Mutating a nanobody against a Curtobacterium glyoxalase

The target is a glyoxalase from Curtobacterium, possibly a single domain of it: MPTFVATVLQSPEPLRLARFSGALTGWTVHEDDPTWARVRPADGAGLSVQYDPEYVAPVWPSEAGAQNMQLHLDFQVEDLPGAVERAVGLGVREAAYQPQDDVRVLLDLDGHPFCLFLPGA

The starting nanobody, numbered sequentially along its chain, is: QVQLVESGGGLVQAGGSLRLSCAASGFTFSDHNMNWFRRAPGKEREFVAAITYNGRSTFYTDSVQGRFTISRDHAKNTVSLQMNSLRPEDTAVYYCAARSVVTDKDDPYWGQGTRVTVSA

Predicted starting complex, target first:
Amino acid sequence: MPTFVATVLQSPEPLRLARFSGALTGWTVHEDDPTWARVRPADGAGLSVQYDPEYVAPVWPSEAGAQNMQLHLDFQVEDLPGAVERAVGLGVREAAYQPQDDVRVLLDLDGHPFCLFLPGA
Amino acid sequence: QVQLVESGGGLVQAGGSLRLSCAASGFTFSDHNMNWFRRAPGKEREFVAAITYNGRSTFYTDSVQGRFTISRDHAKNTVSLQMNSLRPEDTAVYYCAARSVVTDKDDPYWGQGTRVTVSA
Repeated sequence: MPTFVATVLQSPEPLRLARFSGALTGWTVHEDDPTWARVRPADGAGLSVQYDPEYVAPVWPSEAGAQNMQLHLDFQVEDLPGAVERAVGLGVREAAYQPQDDVRVLLDLDGHPFCLFLPGA
Repeated sequence: QVQLVESGGGLVQAGGSLRLSCAASGFTFSDHNMNWFRRAPGKEREFVAAITYNGRSTFYTDSVQGRFTISRDHAKNTVSLQMNSLRPEDTAVYYCAARSVVTDKDDPYWGQGTRVTVSA
């Protein structure tokens, strides 16, 4: 039986993205070298960040012929405006397009879209 | 059986050069990023250099940038560190490490190290 250990994000700067991810989640950051970092919760699956020499940020919303986003991370929060303010304070930005009021789409330091959302969204 | 065997360490005067080599066996070399770390007396191990599995990108800690060059040879399953303009603060045990790009392991494979001493 396989065990789900982590989602791996591609990045041109893994240590920077891992530090942001650790600050956002409160998870422990392991920085082994410039090409690889791990962001681990106390329990359950975490994140890893892998250097990609050919990295190109995903496009979102989808456009015909573009290298569109295929996967994104979802984080449930209890205070959406506060969580968005905190994330932006860590250096990321909100996406220009926001399709729902109870979800906010942000772009991480390398342009991966991710969502902060309220329970029930 | 995974093995990483470093060689090429020794005593050299400041301003001199050394070339370290690391022979790899027991794993698919082309699936691994290769690293050099070092541990100076009384200090923690620190990152020195890395080269990606395909050889297209290299990374260096600031203190060695422009002086050290990492390279890999896929035919010989080796990674090398050319160390030029050596300084006494480069004195350390140098370790080769391998990290898979196809599996997410907590720890890389490590060699046993080779000692470099740079005298004034």

All structures and binding effects here are computed predictions, and none has been tested by experiment.

The first mutant, H32Y, is predicted to bind about as well as the starting design, which remains the template for further mutation. Neither histidine nor tyrosine at this CDR1 position makes a lasting contact with the target, so the larger ring appears to have nothing to act on.

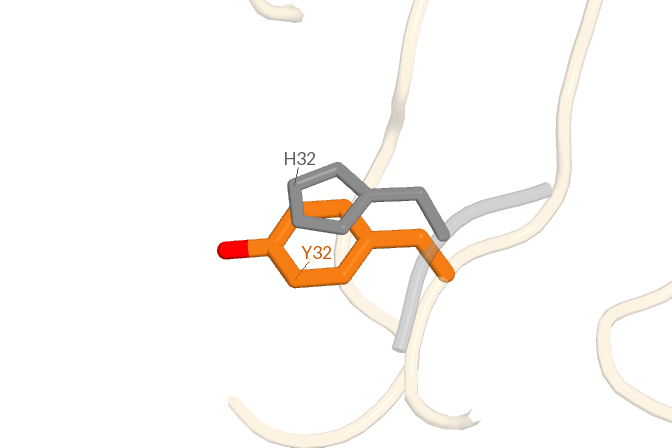
H32Y has no target residue near enough to draw; close-ups show the old side chain in gray, the new in orange and target residues in blue. Here and below, any dashes link polar atoms that lie close in one sampled model; some don't hold up in repeat predictions, and the text doesn't count them.

P108Y, in CDR3, is predicted to bind better and becomes the template. Proline has no stable partner, whereas tyrosine hydrogen-bonds to the target's Asp33 and to the backbone of its Asp32. These bonds seem to outweigh the loss of salt bridges from binder Arg99 to target Asp33 and from binder Asp106 to target Arg38.

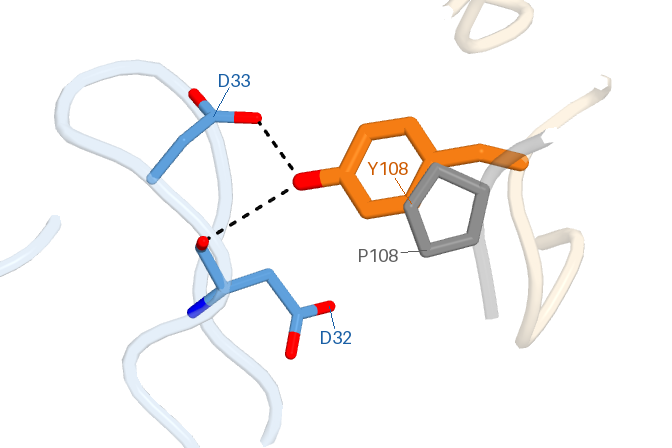
P108Y is shown with target residues Asp32 and Asp33.

With T52I in CDR2, predicted binding is better, and the mutation is kept. Threonine rests against the target's Tyr51; isoleucine also reaches its Pro53, which the binder's Tyr53 stops touching. A nonpolar side chain plausibly suits these two rings better. Elsewhere, binder Tyr108 gains packing against target Asp32.

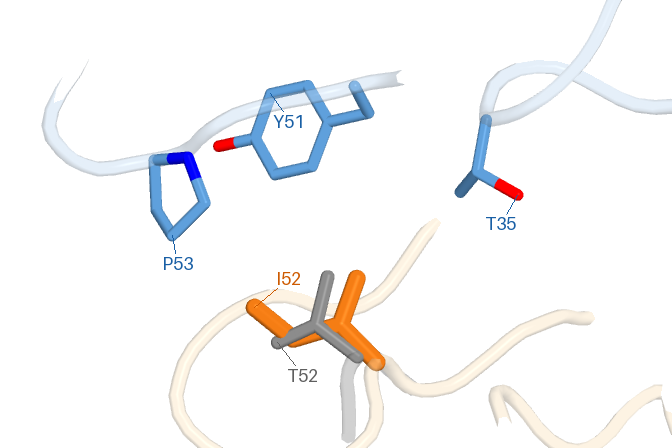
T52I is shown with target residues Thr35, Tyr51 and Pro53.

The CDR3 double mutant R99Y with D104I is predicted to bind far worse, so the template stands. Tyr99 hydrogen-bonds to target Thr35 but gives up arginine's salt bridge to target Asp32. Ile104 still touches the target's Val8 but loses aspartate's contacts with its Trp36, Arg40 and Ser48. Binder Asn33 and Tyr108 also lose hydrogen bonding. Removing the charge pairs is a likely cause, though this mutant cannot apportion the damage.

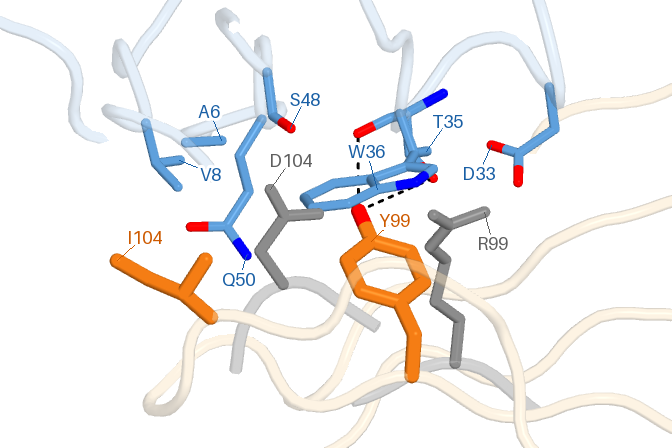
R99Y and D104I are shown with target residues including Val8, Thr35, Trp36 and Ser48.

R99V alone gives far worse predicted binding and is dropped. Arginine pairs with the target's Asp32 and lies against its Trp36, while the short valine holds neither, and binder Tyr108 loses its bond to the Asp32 backbone. Arginine's reach and charge seem worth the cost of sitting near the target's positive Arg38.

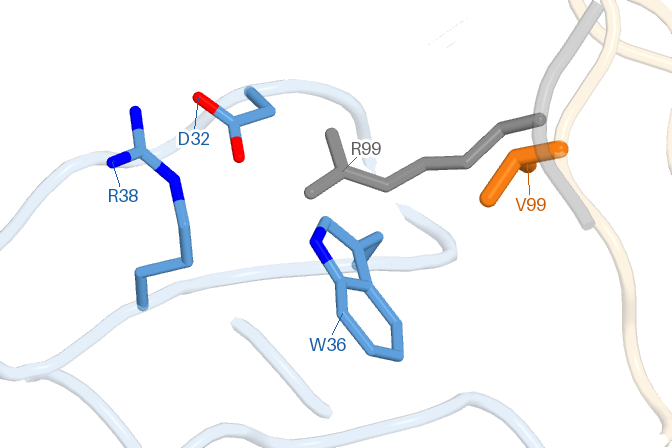
R99V is shown with target residues Asp32, Trp36 and Arg38.

The CDR1 mutant N33L is predicted to bind far worse and is set aside. Asparagine hydrogen-bonds to target Thr35, whereas leucine, similar in size but nonpolar, can only lean on it. Binder Asp106 also loses its salt bridge to target Arg40. Packing appears to be a poor substitute for this hydrogen bond.

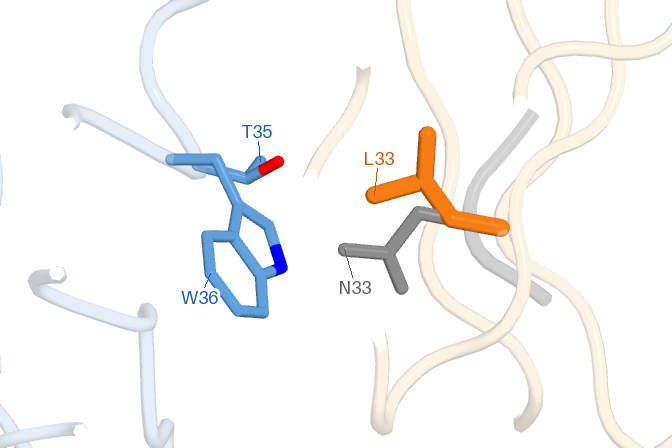
N33L is shown with target residues Thr35 and Trp36.

Combining F59P in CDR2 with S100M in CDR3 makes predicted binding far worse, and neither is kept. In the template, Phe59 lies across the target's Pro34, Thr35 and Tyr51, while Ser100 only grazes its Trp36. The mutant cannot be placed reliably on the target, so its contacts are unknown. Losing the aromatic ring or constraining the backbone with proline could be responsible, but methionine may contribute too.

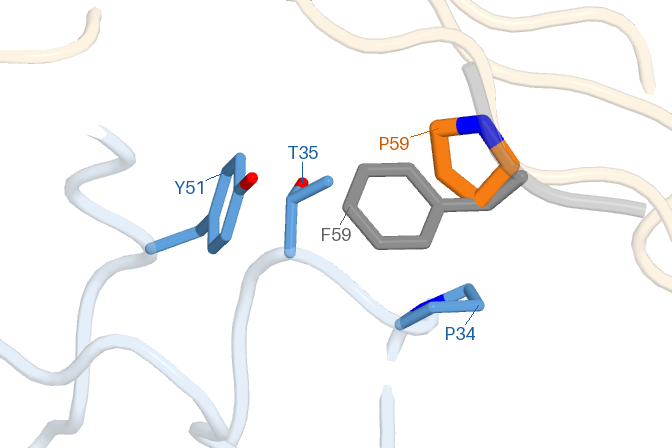
F59P is shown with target residues Pro34, Thr35 and Tyr51.

T103I, in CDR3, is predicted to bind better and joins the template. Threonine only brushes the target's Trp36, and isoleucine has no persistent contact with the target, so the contacts do not explain the gain.

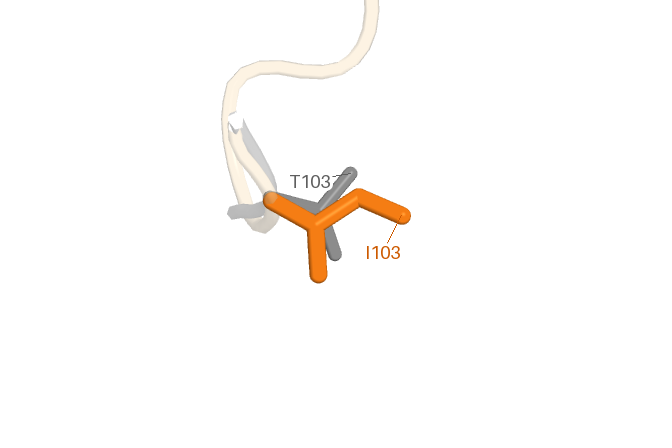
T103I is shown with no target residue close enough to draw.

For A50L, in CDR2, the prediction is worse binding, and alanine stays. Alanine scarcely reaches the target's Thr35; leucine presses against both that residue and target Asp33, but binder Asn35 loses its hydrogen bond to Asp33. The added bulk may crowd out a polar contact worth more than the new packing.

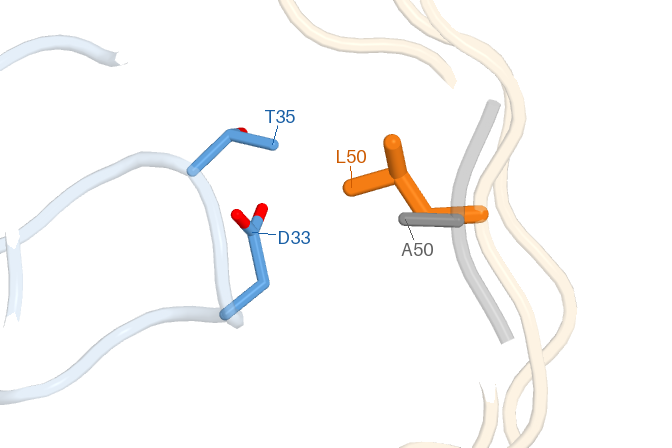
A50L is shown with target residues Asp33 and Thr35.

The I52F mutant is predicted to bind far worse and is discarded. Isoleucine fits against the target's Tyr51 and Pro53, but with phenylalanine there is no trustworthy model of the complex to inspect. One possibility is that the site welcomes a nonpolar side chain yet has no room for a rigid aromatic ring.

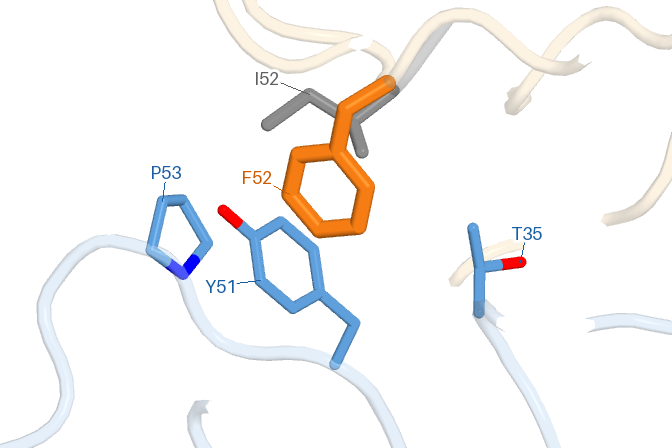
I52F is shown with target residues Thr35, Tyr51 and Pro53.

D104T leads to worse predicted binding, leaving the template unchanged. Aspartate touches the target's Val8 and Trp36, forms a salt bridge with its Arg40 and hydrogen-bonds to its Ser48. Threonine retains only the Trp36 contact, and binder Tyr108 loses its bond to the backbone of target Asp32. A neutral hydroxyl apparently cannot stand in for the carboxylate.

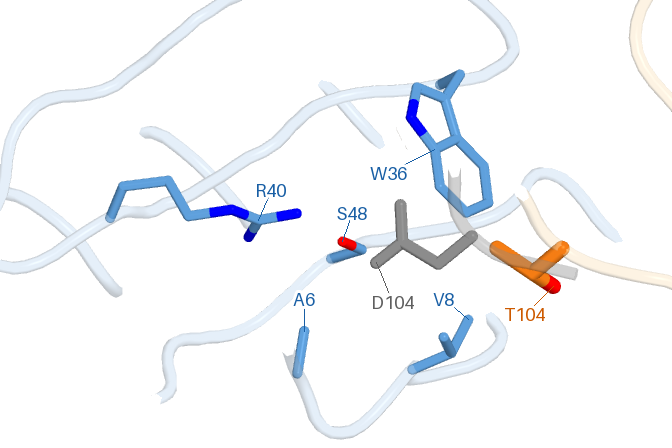
D104T is shown with target residues Ala6, Val8, Trp36, Arg40 and Ser48.

A mutant carrying both I52T and S57I in CDR2 is predicted to bind far worse and is not kept. Contact with target Pro53 passes from binder position 52 to Ile57. Both positions still touch target Tyr51, but serine's hydrogen bond to it disappears. Undoing the earlier gain at 52 probably costs something, and the missing bond may add to that, although S57I is not tested alone.

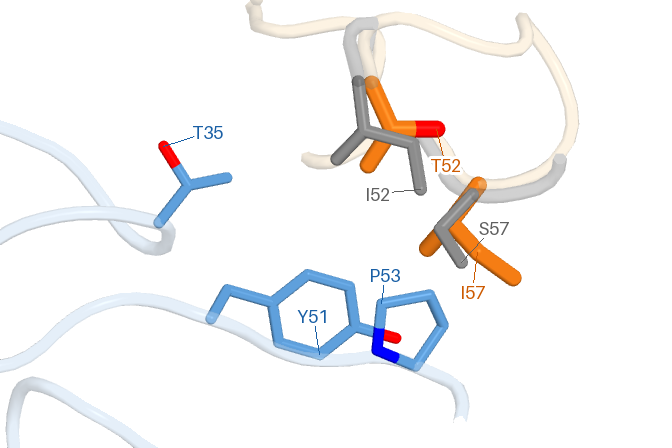
I52T and S57I are shown with target residues Thr35, Tyr51 and Pro53.

With N35K in CDR1, the nanobody is predicted to bind far worse, so asparagine is retained. Its hydrogen bond to target Asp33 gives way to a salt bridge and packing with that residue, plus a hydrogen bond to target Thr35. These contacts look favorable and do not explain the result. Fitting a long, charged side chain here may cost more than they return.

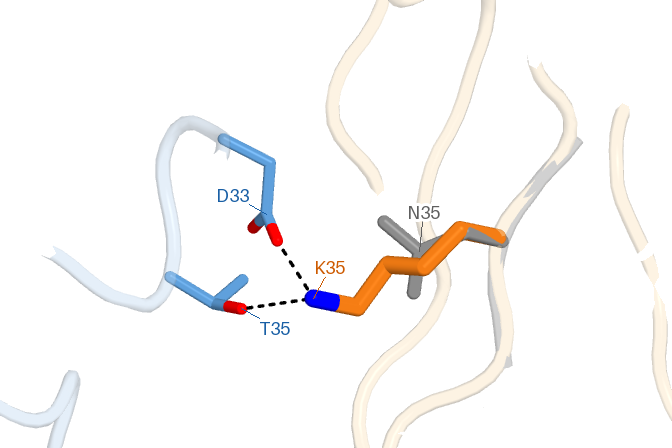
N35K is shown with target residues Asp33 and Thr35.

The CDR3 charge reversal D106K is predicted to bind worse and is dropped. In the current template, Asp106 forms salt bridges with the target's Arg38 and Arg40. Lysine merely rests against Arg38, and bringing a positive charge toward two arginines is likely to be unfavorable.

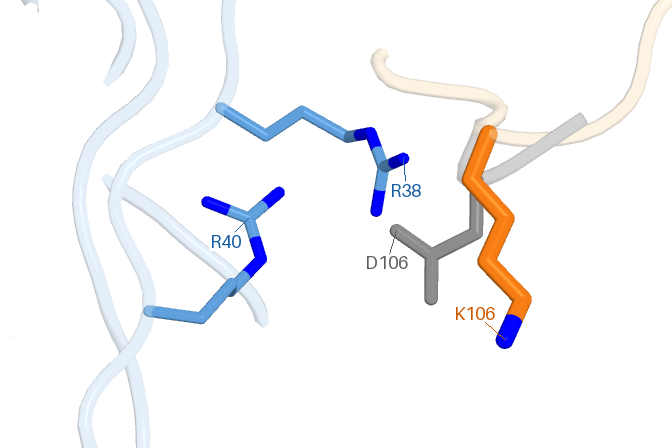
D106K is shown with target residues Arg38 and Arg40.

Predicted binding is worse for I52P, and isoleucine stays. Proline keeps the contact with target Tyr51 but, like threonine, misses target Pro53. Taken with the phenylalanine result, this suggests that binder position 52 needs enough reach to touch both rings without much extra bulk.

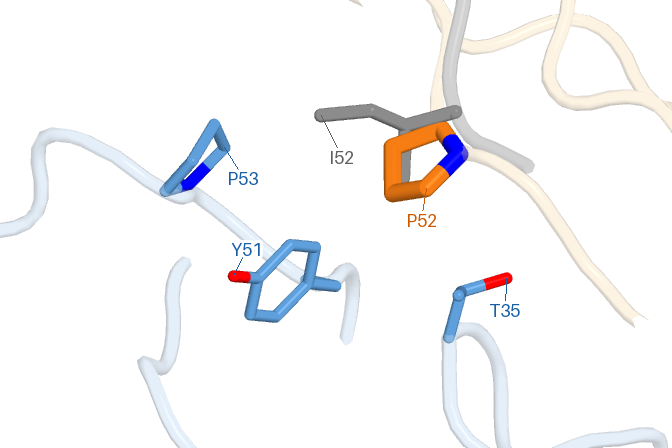
I52P is shown with target residues Thr35, Tyr51 and Pro53.

D104W is predicted to bind worse and is not carried forward. Tryptophan finds the target's Val5 but abandons aspartate's partners on the target: Val8, Trp36, Arg40 and Ser48. Every replacement tried here loses the salt bridge and the hydrogen bond, which points to a need for the carboxylate.

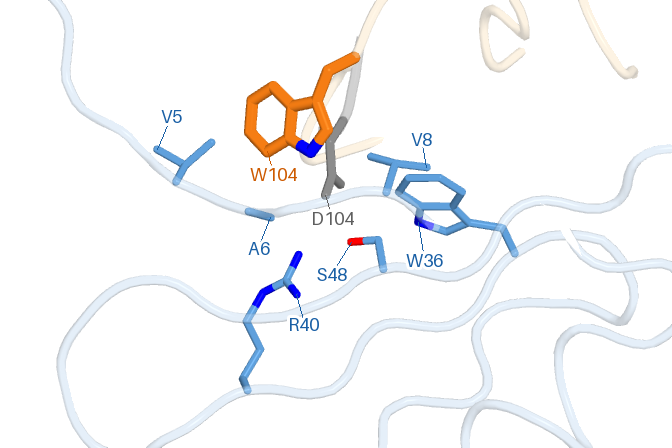
D104W is shown with target residues including Val5, Trp36, Arg40 and Ser48.

The S57K mutant is predicted to bind about the same, and the template keeps serine. Lysine still lies against target Tyr51 but lacks serine's hydrogen bond to it. That bond therefore seems dispensable, and its loss alone is unlikely to explain the result for I52T with S57I.

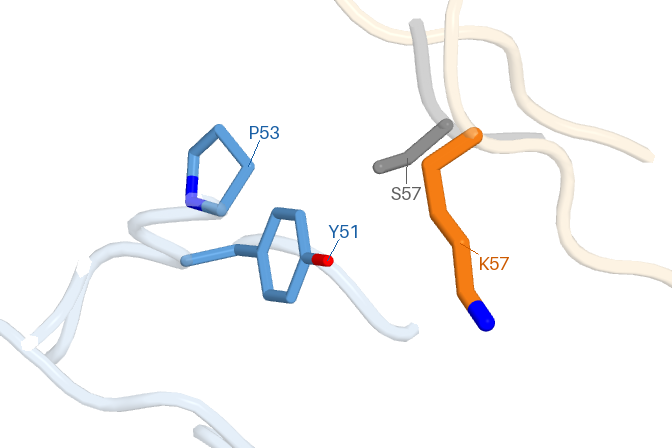
S57K is shown with target residues Tyr51 and Pro53.

Together, D31N in CDR1 and D106E in CDR3 give better predicted binding, and both are kept. Binder position 31 makes no lasting target contact before or after, and Glu106 pairs with the target's Arg38 and Arg40 just as aspartate does. The longer glutamate might meet them more comfortably, but the unchanged contacts do not explain the gain, and neither mutation can be credited alone.

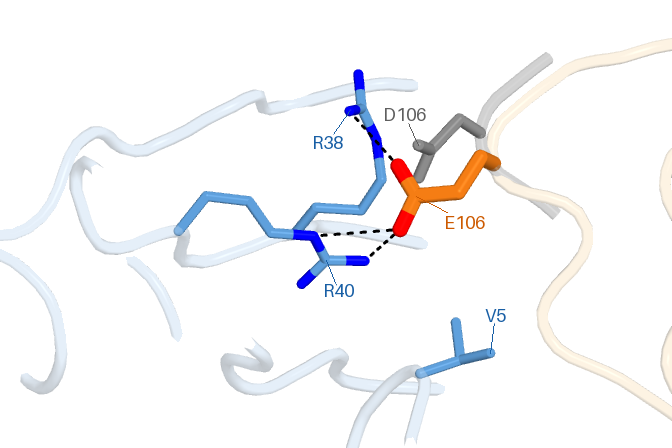
D106E is shown with target residues Val5, Arg38 and Arg40.

The best design carries D31N, T52I, T103I, D106E and P108Y. It is predicted to bind far better than the starting nanobody, and its interface is modeled with confidence. Its sequence is: QVQLVESGGGLVQAGGSLRLSCAASGFTFSNHNMNWFRRAPGKEREFVAAIIYNGRSTFYTDSVQGRFTISRDHAKNTVSLQMNSLRPEDTAVYYCAARSVVIDKEDYYWGQGTRVTVSA

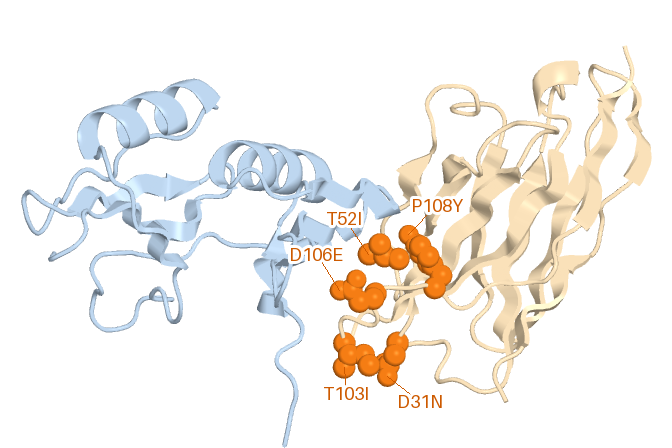
The whole final complex shows the target in pale blue, the binder in pale orange and the side chains that differ from the start as orange spheres.

Against this target, the predictions favor a CDR3 that matches the local charges. Binder Arg99 pairs with target Asp32, while acidic side chains at binder positions 104 and 106 meet the target's arginines, Asp104 at Arg40 and Glu106 at both Arg38 and Arg40. Hydrogen bonds accompany these pairs, from binder Tyr108 to target Asp32 and Asp33, and from the backbone of binder Val101 to target Gln50. In CDR1, the compact amides of Asn33 and Asn35 are the preferred partners for the target's Thr35 and Asp33.

The predictions also favor well-fitted nonpolar packing, with a medium-sized, branched isoleucine at binder position 52 against the target's Tyr51 and Pro53. The modeled interface retains the aromatic binder residues Phe47 and Phe59 around target Pro34, and a salt bridge from binder Arg56 to target Glu54, though none of these is mutated in isolation. Binder positions 32 and 57 tolerate some change. The changes to avoid, by these predictions, are removing or reversing the paired CDR3 charges, replacing the two asparagines with greasy or long charged side chains, adding bulk at binder positions 50 or 52, and shortening the side chain at 52.